The target is an NAD(P)-dependent oxidoreductase of the short-chain dehydrogenase/reductase (SDR) family from Gammaproteobacteria, possibly just one domain of it. The site centers on a helix end and the loop after it, together with a second helix and loop nearby. The binder is an antibody Fv.

Target sequence: MGTVPKQFGAITHLVNNAGSLMKQSRLIDISAERIRKVINTNVIGSFICCREAIKHMPFGGSIVNVGSAASRLGAPNEYIDYAASKGAIDSLTTGLSLELAAQNIRVNCVRPGCIYP

Starting design: VH: QVHLVQSGSELKKPGASVKVSCKASGYTSTIPFIKWVRQAPGQGLEWMGWINTSTGEAAYAQGFTGRFVFSLDTSVDTAFLEISSLKTEDTGIYYCATYAPPPGSRGKPDQKLNQVWGRGTLVTVSS VL: QSVLTQPPSASGTPGQSVNISCSGSSSELGNRDVYWYQQLPGTAPKLLIYRNDERASGVPDRFSGSKSDTSASLAISGLRSEDEADYYCATTDSSGQHLLFGGGTKLTVL

Folding the sequences together gives this model.
Amino acid sequence: MGTVPKQFGAITHLVNNAGSLMKQSRLIDISAERIRKVINTNVIGSFICCREAIKHMPFGGSIVNVGSAASRLGAPNEYIDYAASKGAIDSLTTGLSLELAAQNIRVNCVRPGCIYP
Amino acid sequence: QVHLVQSGSELKKPGASVKVSCKASGYTSTIPFIKWVRQAPGQGLEWMGWINTSTGEAAYAQGFTGRFVFSLDTSVDTAFLEISSLKTEDTGIYYCATYAPPPGSRGKPDQKLNQVWGRGTLVTVSS
Amino acid sequence: QSVLTQPPSASGTPGQSVNISCSGSSSELGNRDVYWYQQLPGTAPKLLIYRNDERASGVPDRFSGSKSDTSASLAISGLRSEDEADYYCATTDSSGQHLLFGGGTKLTVL
Repeated sequence: MGTVPKQFGAITHLVNNAGSLMKQSRLIDISAERIRKVINTNVIGSFICCREAIKHMPFGGSIVNVGSAASRLGAPNEYIDYAASKGAIDSLTTGLSLELAAQNIRVNCVRPGCIYP
Repeated sequence: QVHLVQSGSELKKPGASVKVSCKASGYTSTIPFIKWVRQAPGQGLEWMGWINTSTGEAAYAQGFTGRFVFSLDTSVDTAFLEISSLKTEDTGIYYCATYAPPPGSRGKPDQKLNQVWGRGTLVTVSS
Repeated sequence: QSVLTQPPSASGTPGQSVNISCSGSSSELGNRDVYWYQQLPGTAPKLLIYRNDERASGVPDRFSGSKSDTSASLAISGLRSEDEADYYCATTDSSGQHLLFGGGTKLTVL
């Protein structure tokens, strides 16, 4: 589990354990518990980190959210829940970028996993 | 557009207290922080700190952690600076300031930052 | 000592250019953003430049900023009499929560 940097910038991607517990699966085989954990970690965690960081940026700053190419590609047969969570990060980034511009806070998204199928 | 209206001049004796107000008007929901700056007569600008308008959390620069208190009354969109145990060296103009969207903006991604200042409150501390 | 240093005064003639310098240690300036403020006589300060070289809203493009590890500069081209004012550089502290002002430069337009 990653930590939030002192100057808020990156949302760490959670790697829970050695790939066997996060097996690639079709949606019908993904448990509600896994979906809930992925949404809580990636989406709710990102909202909270951004919210806490902006409380202490009176002169502005930069926020870099960590997305994924999976948000556009969908990750079929692998991890649609993860892909959806990264779609939420794309939307969060866009909304905050618009909302925080007047406060001199820049919000951007980097999307690791640049290999296209 | 946002305006900051500060209270009028104050004349005080050493040892007294003063409470300076900074009333926001306009699109006040867009004001994230109220920042405070002091300027002694004939001197430069001196940073005092800020208060977060959403949380009420205040942060004070070194030198301002004792007798200086920032507060809010959100019912009237007003920030306050209170100075206790006034000293003659507290004499100066006290400004409040904030970032705010430029006039005519609707929260679009504006590349240009806008900052609004009050006109300042003169506090004179004299025996 | 760990403060931003500005010349106490500067001057120029209408139509010319002037640079106002702001110096500090690499720990004060190196990785920190510089801001510039204008204060006309008897008025509140006004933000001119943020993030080293970005002009604030409504600031003419004849004002520009630059920065190195140990100095920053405010350049004013096409000087006008209304540019006669005090100019302050400032930087944020290591936390990004507080500002540190330079001592100010009084610009006279002759």

Numbering is sequential along each chain, and binder residues are marked VH or VL. The site spans target Ile54 to Gly61 and Ser97 to Arg106, with Phe8 to Ala10 alongside. All structures and outcomes here are computed predictions, and none has been verified by experiment.

The starting design is the first lead, and each step edits the current lead.

## Step 1: CDR-H3

All told, the VH Tyr99→Asp/Pro109→Gly variant is predicted to bind more weakly than the current lead.

VH Tyr99 rests against target Phe59 and Gln103, whereas the short, charged Asp only grazes target Pro58 and Ala102. Gly at VH 109 gives up proline's contact with target Leu98. VH Leu113 picks up target Gln103, but two hydrogen bonds and the salt bridge from VL Glu54 to target Arg106 disappear. Losing nonpolar surface in CDR-H3 may unsettle the wider interface.

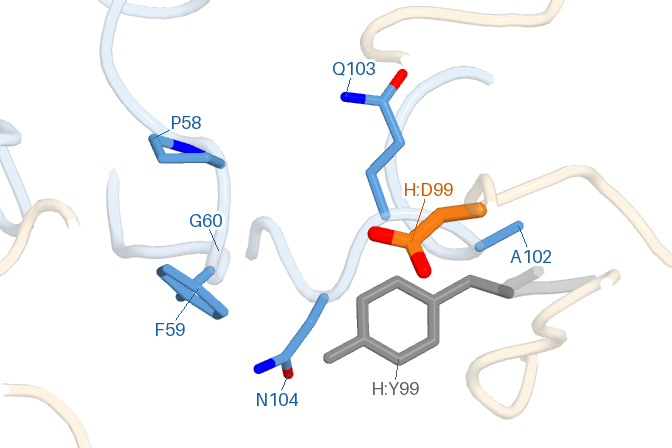
VH Tyr99→Asp, with the old side chain in gray, the new one in orange and target residues, including Phe59 and Gln103, in blue. Each close-up shows one of several predicted models, with close polar atoms joined by dashes; only those that persist from model to model count as bonds in the text.

## Step 2: CDR-H3 and CDR-L3

The VH Tyr99→Asn/VL Thr92→Val variant is expected to show weaker binding than the current lead.

Both original residues touch target Phe59. Val is about the size of Thr, while Asn is much smaller than Tyr, so the missing ring is the likelier cause. The model cannot place this variant reliably, which leaves its contacts unknown.

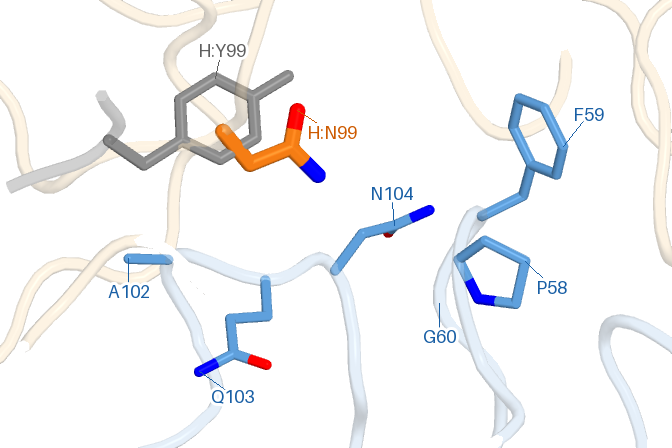
VH Tyr99→Asn beside target Pro58, Phe59 and Gln103.

## Step 3: CDR-H1

With VH Phe33→Asp/Lys35→Ile, the binder is modelled as far looser than the current lead.

VH Phe33 lies across target Lys55, Met57 and Pro58, and VH Lys35 hydrogen-bonds to the Pro58 backbone. No dependable pose emerges, but Asp is a poor match for a largely nonpolar patch, and the Ile side chain cannot donate a hydrogen bond.

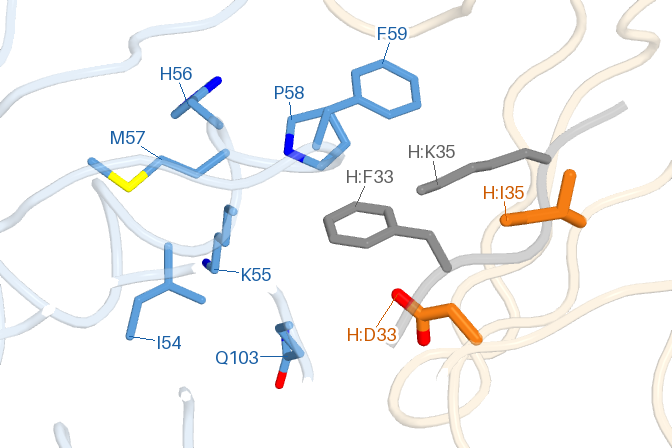
VH Phe33→Asp/Lys35→Ile near target Lys55, Met57, Pro58 and Phe59.

## Step 4: CDR-H1 and CDR-H3

The predicted interface after VH Phe33→His/Tyr99→Asn is far less stable.

The two original rings flank the target's Pro58–Phe59 loop. His keeps a ring, though a smaller and more polar one, and Asn has none. The binding geometry is uncertain, but the result suggests that this loop favors broad hydrophobic partners.

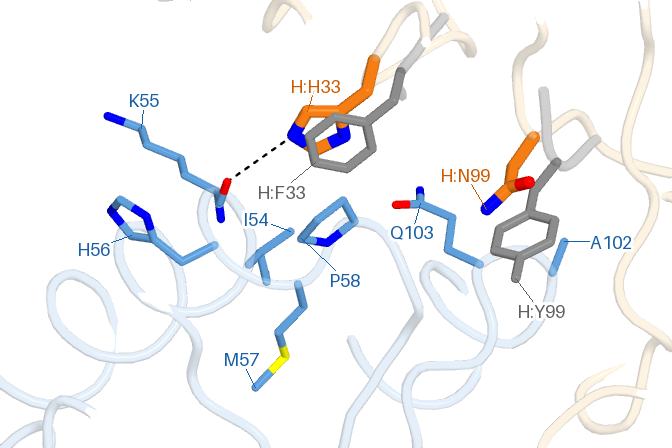
VH Phe33→His/Tyr99→Asn with target Lys55, Met57, Pro58 and Gln103.

## Step 5: VL framework and CDR-L3

Bottom line on VL Tyr50→Thr/Gly96→Asp: much poorer predicted binding.

VL Tyr50, a framework residue, leans on target Asn104, and Thr is probably too short to do the same. VL Gly96 brushes target Pro58 and Phe59, so Asp may bring unwelcome bulk and charge. With no trustworthy pose, either explanation remains open.

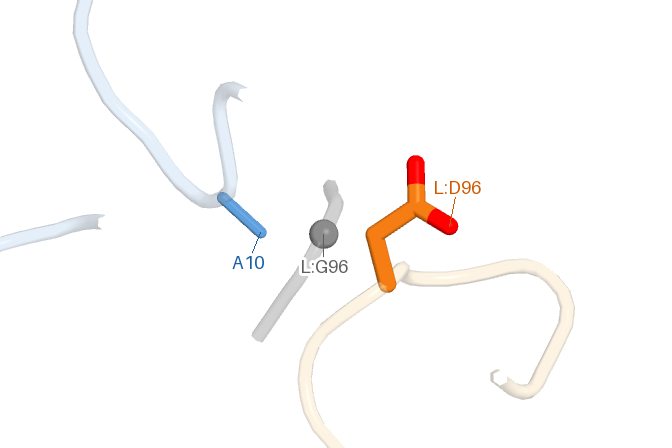
VL Gly96→Asp near target Ala10.

## Step 6: CDR-H2 and CDR-H3

Overall, the VH Trp50→His/Tyr99→Gln variant is expected to bind far more weakly.

VH Trp50 sits against target Pro58, a common pairing of aromatic face and proline ring. His offers less surface, and Gln lacks the flat ring that VH Tyr99 presents to target Phe59. The model finds no convincing placement, perhaps because both loop residues lose cover together.

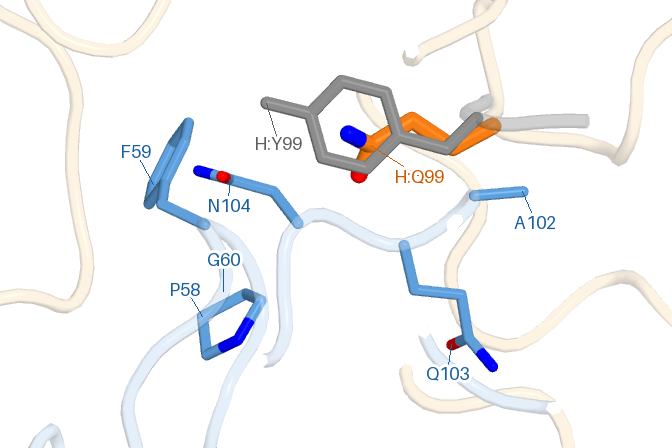
VH Tyr99→Gln next to target Pro58, Phe59 and Gln103.

## Step 7: CDR-H1 and CDR-H3

VH Phe33→Ile/Asp110→His is predicted to give much weaker binding than the current lead.

The variant's contacts are unresolved. VH Asp110 has no lasting contact in the lead, so suspicion falls on VH 33. Ile is hydrophobic, but its branched shape may not span target Lys55 to Pro58 as Phe does.

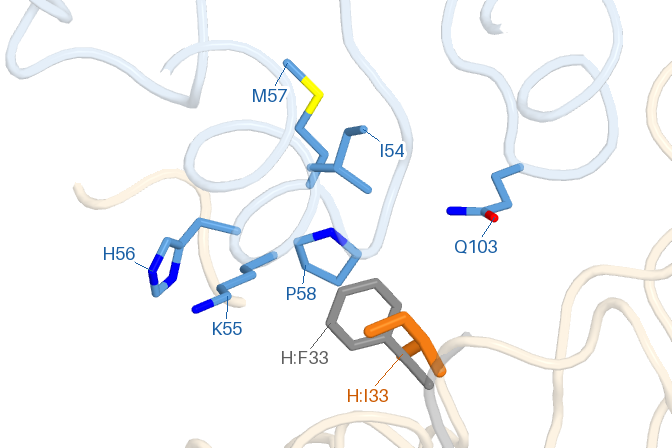
VH Phe33→Ile facing target Lys55, Met57 and Pro58.

## Step 8: VL framework and CDR-L3

Under VL Tyr50→Lys/Leu99→Trp, the computed binding is far looser than the current lead's.

Lys replaces the ring against target Asn104 with a positive charge, next to VL Arg51, which already lies close to target Arg106. VL Leu99 helps enclose target Phe59, where Trp may be too large. Both are inferences, since the pose is unreliable.

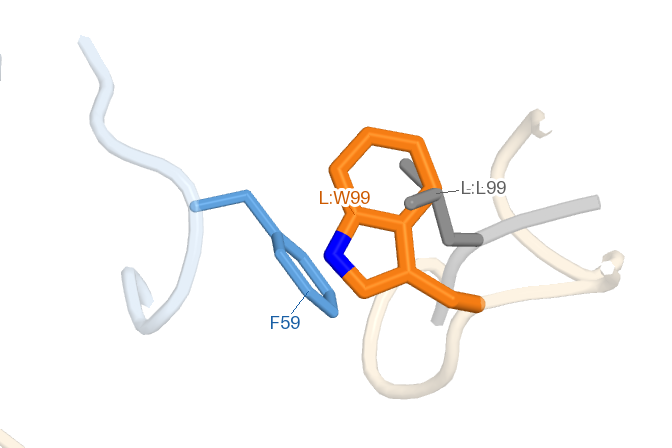
VL Leu99→Trp beside target Phe59.

## Step 9: CDR-H1 and CDR-H3

After VH Phe33→Val/Tyr99→Ile, the interface is predicted to be much less stable.

Both aromatics around the target's Pro58–Phe59 loop become branched aliphatics, and the model settles on no clear arrangement. Hydrophobicity alone seems insufficient, so reach and flatness probably matter too.

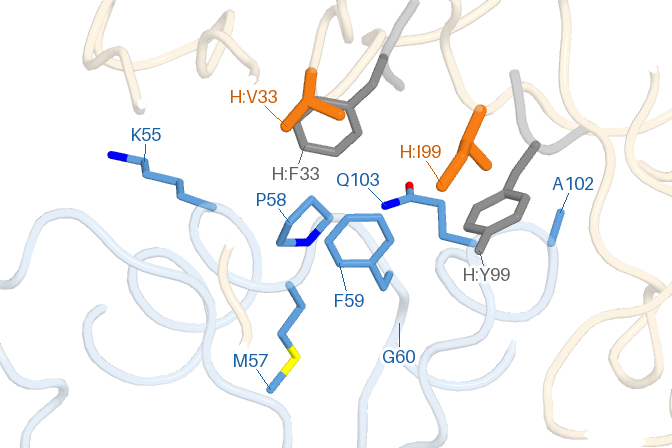
VH Phe33→Val/Tyr99→Ile around target Met57, Pro58, Phe59 and Gln103.

## Step 10: CDR-H3

The upshot of VH Gly107→Trp/Pro109→Val is poorer predicted binding.

VH Gly107 makes no stable contact, and Trp there only skims target Leu98. VH Pro109 sits firmly on that leucine, whereas Val hardly reaches it. Two glancing contacts apparently fail to replace one snug one, and proline may also help shape the loop.

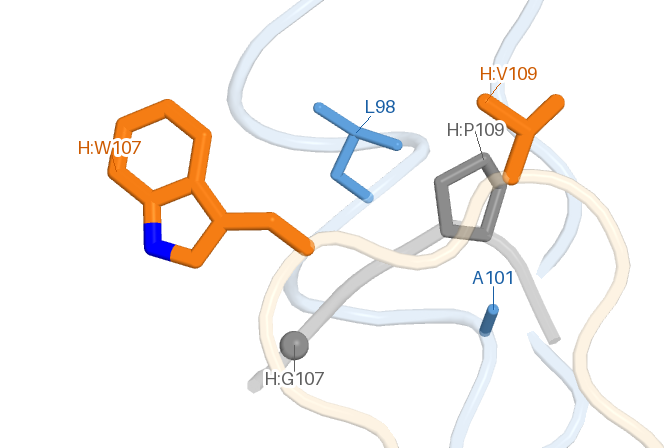
VH Gly107→Trp/Pro109→Val near target Leu98 and Ala101.

## Step 11: CDR-H1 and CDR-H3

All told, the VH Pro32→His/Tyr99→Thr variant is predicted to bind far more weakly.

Both original residues contact target Gln103. His may crowd it, while Thr probably leaves a gap beside target Phe59, though no credible pose is available to check either idea.

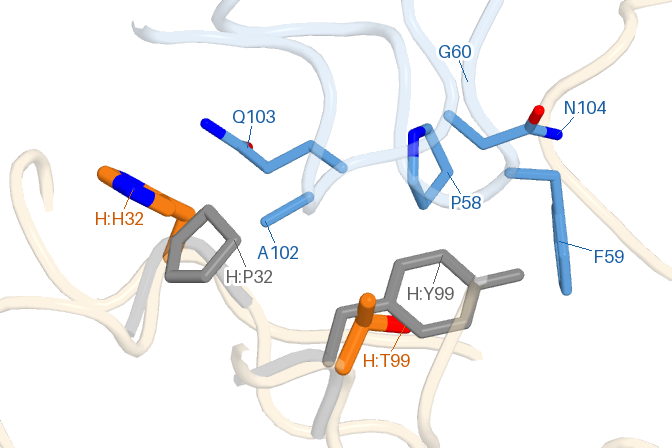
VH Pro32→His/Tyr99→Thr with target Phe59, Ala102 and Gln103.

## Step 12: CDR-H1 and CDR-L1

The VH Pro32→Ser/VL Tyr35→Arg variant is expected to show stronger binding than the current lead.

Arg keeps the hydrogen bond that VL Tyr35 makes to the target Phe59 backbone and also lies against that residue. Ser touches target Gln103 more lightly than Pro does, but the VH Thr30 backbone gains a hydrogen bond to Gln103, perhaps because CDR-H1 is freer without the proline. VH Glu57 loses its hydrogen bond to target His56. Neither edit can be credited alone, and both carry forward in the new lead.

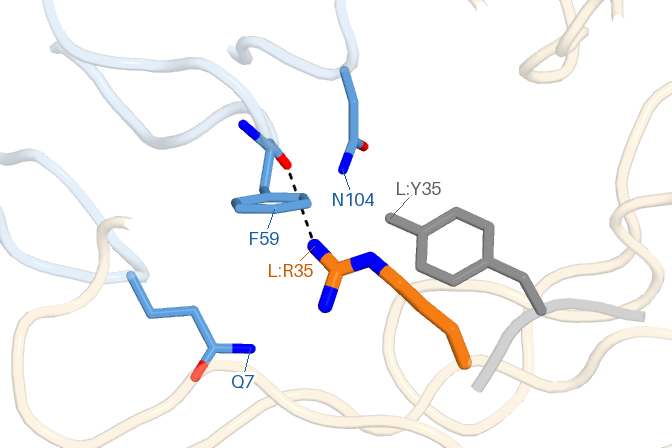
VL Tyr35→Arg near target Gln7, Phe59 and Asn104.

## Step 13: CDR-L1 and CDR-L3

With VL Asp33→Glu/Ser94→Asp, the binder is modelled as about as tight as the current lead.

Neither position engages the target consistently, before or after, which probably explains why the longer side chain and extra charge matter little. The edits are not kept.

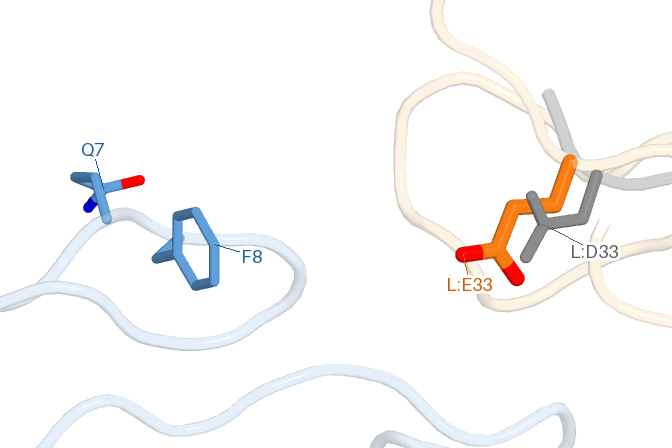
VL Asp33→Glu near target Gln7 and Phe8.

## Step 14: CDR-L1 and VL framework

The modelled interface after VL Asp33→Asn/Tyr50→Leu is far less stable.

VL 33 stays out of steady contact, while Leu at VL 50 keeps only a faint touch on target Asn104. Target Gln103 swaps its hydrogen bond from the VH Thr30 backbone to VH Ser32. These changes look modest for so large a drop, but along with steps 5 and 8 they suggest that the VL Tyr50 ring matters.

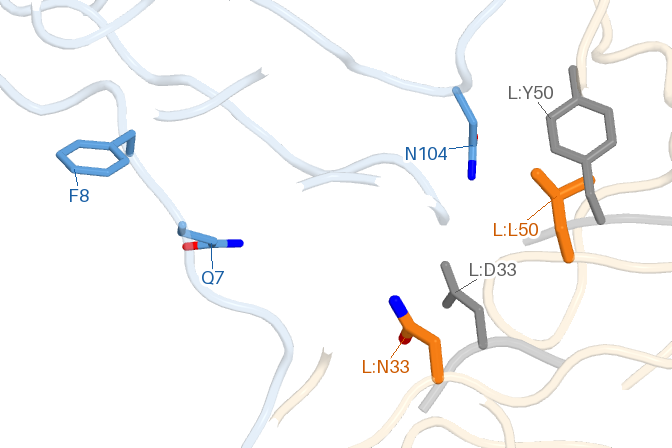
VL Asp33→Asn/Tyr50→Leu with target Gln7, Phe8 and Asn104.

## Step 15: CDR-H3 and CDR-L1

Bottom line on VH Gly107→Leu/VL Arg35→Ile: improved predicted binding.

Leu just reaches target Leu98, and Ile gives up both of Arg's interactions with target Phe59, so the direct contacts do not explain the gain. Elsewhere, VH Lys35 now meets target Phe59, VH Glu57 regains its hydrogen bond to target His56, and the VH Tyr99 backbone bonds to target Gln103. The pair may let VH seat more closely. Both edits are kept.

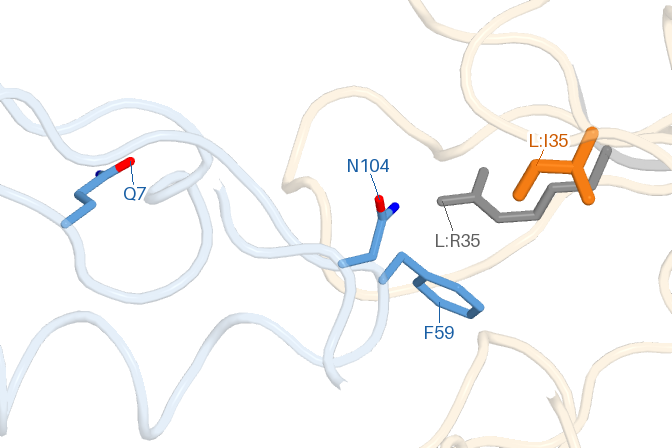
VL Arg35→Ile near target Gln7, Phe59 and Asn104.

## The resulting design

The best design overall comes from step 15 and differs from the start by VH Pro32→Ser/VH Gly107→Leu/VL Tyr35→Ile. Its predicted binding is far better than the starting design's, and the model is moderately confident in its interface.

Final design: VH: QVHLVQSGSELKKPGASVKVSCKASGYTSTISFIKWVRQAPGQGLEWMGWINTSTGEAAYAQGFTGRFVFSLDTSVDTAFLEISSLKTEDTGIYYCATYAPPPGSRLKPDQKLNQVWGRGTLVTVSS VL: QSVLTQPPSASGTPGQSVNISCSGSSSELGNRDVIWYQQLPGTAPKLLIYRNDERASGVPDRFSGSKSDTSASLAISGLRSEDEADYYCATTDSSGQHLLFGGGTKLTVL

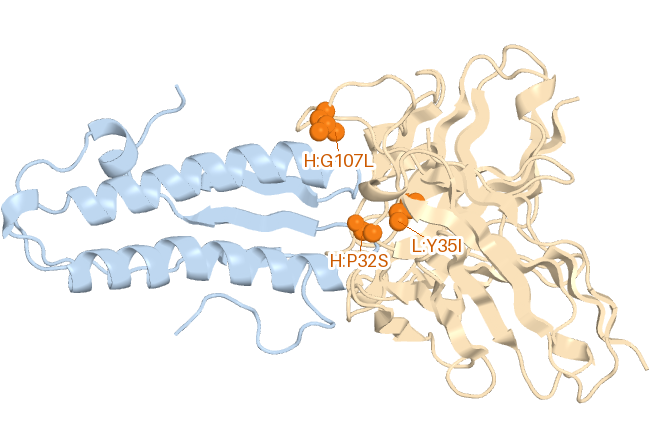
The whole final complex, with the target in pale blue, the binder in pale orange and the side chains that differ from the start as orange spheres.

## What the target wants

The predictions favor an aromatic, largely nonpolar cradle for target Pro58 and Phe59, built from VH Phe33, Trp47, Trp50 and Tyr99 with VL Thr92 and Leu99. They also favor Tyr at VL 50 against target Asn104 and Pro at VH 109 against target Leu98.

Polar contacts surround this core. VH Lys35, VH Asn52 and VL Arg51 hydrogen-bond to the target backbone, CDR-H1 and CDR-H3 backbone groups hold target Gln103, and VL Glu54 pairs with target Arg106. In the final model, VL Ser95 and Gln97 also bond to target Ala10 and Gly9, respectively.

The predicted gains come at the margins, with a small residue at VH 32 and aliphatic ones at VH 107 and VL 35, where a hydrogen bond to the target appears dispensable. Because edits always come in pairs, each single preference is an inference. The clearest thing to avoid is trading the ring at VH 33, VH 99 or VL 50 for a smaller, polar, charged or aliphatic side chain, as every variant that does so is predicted to bind more weakly.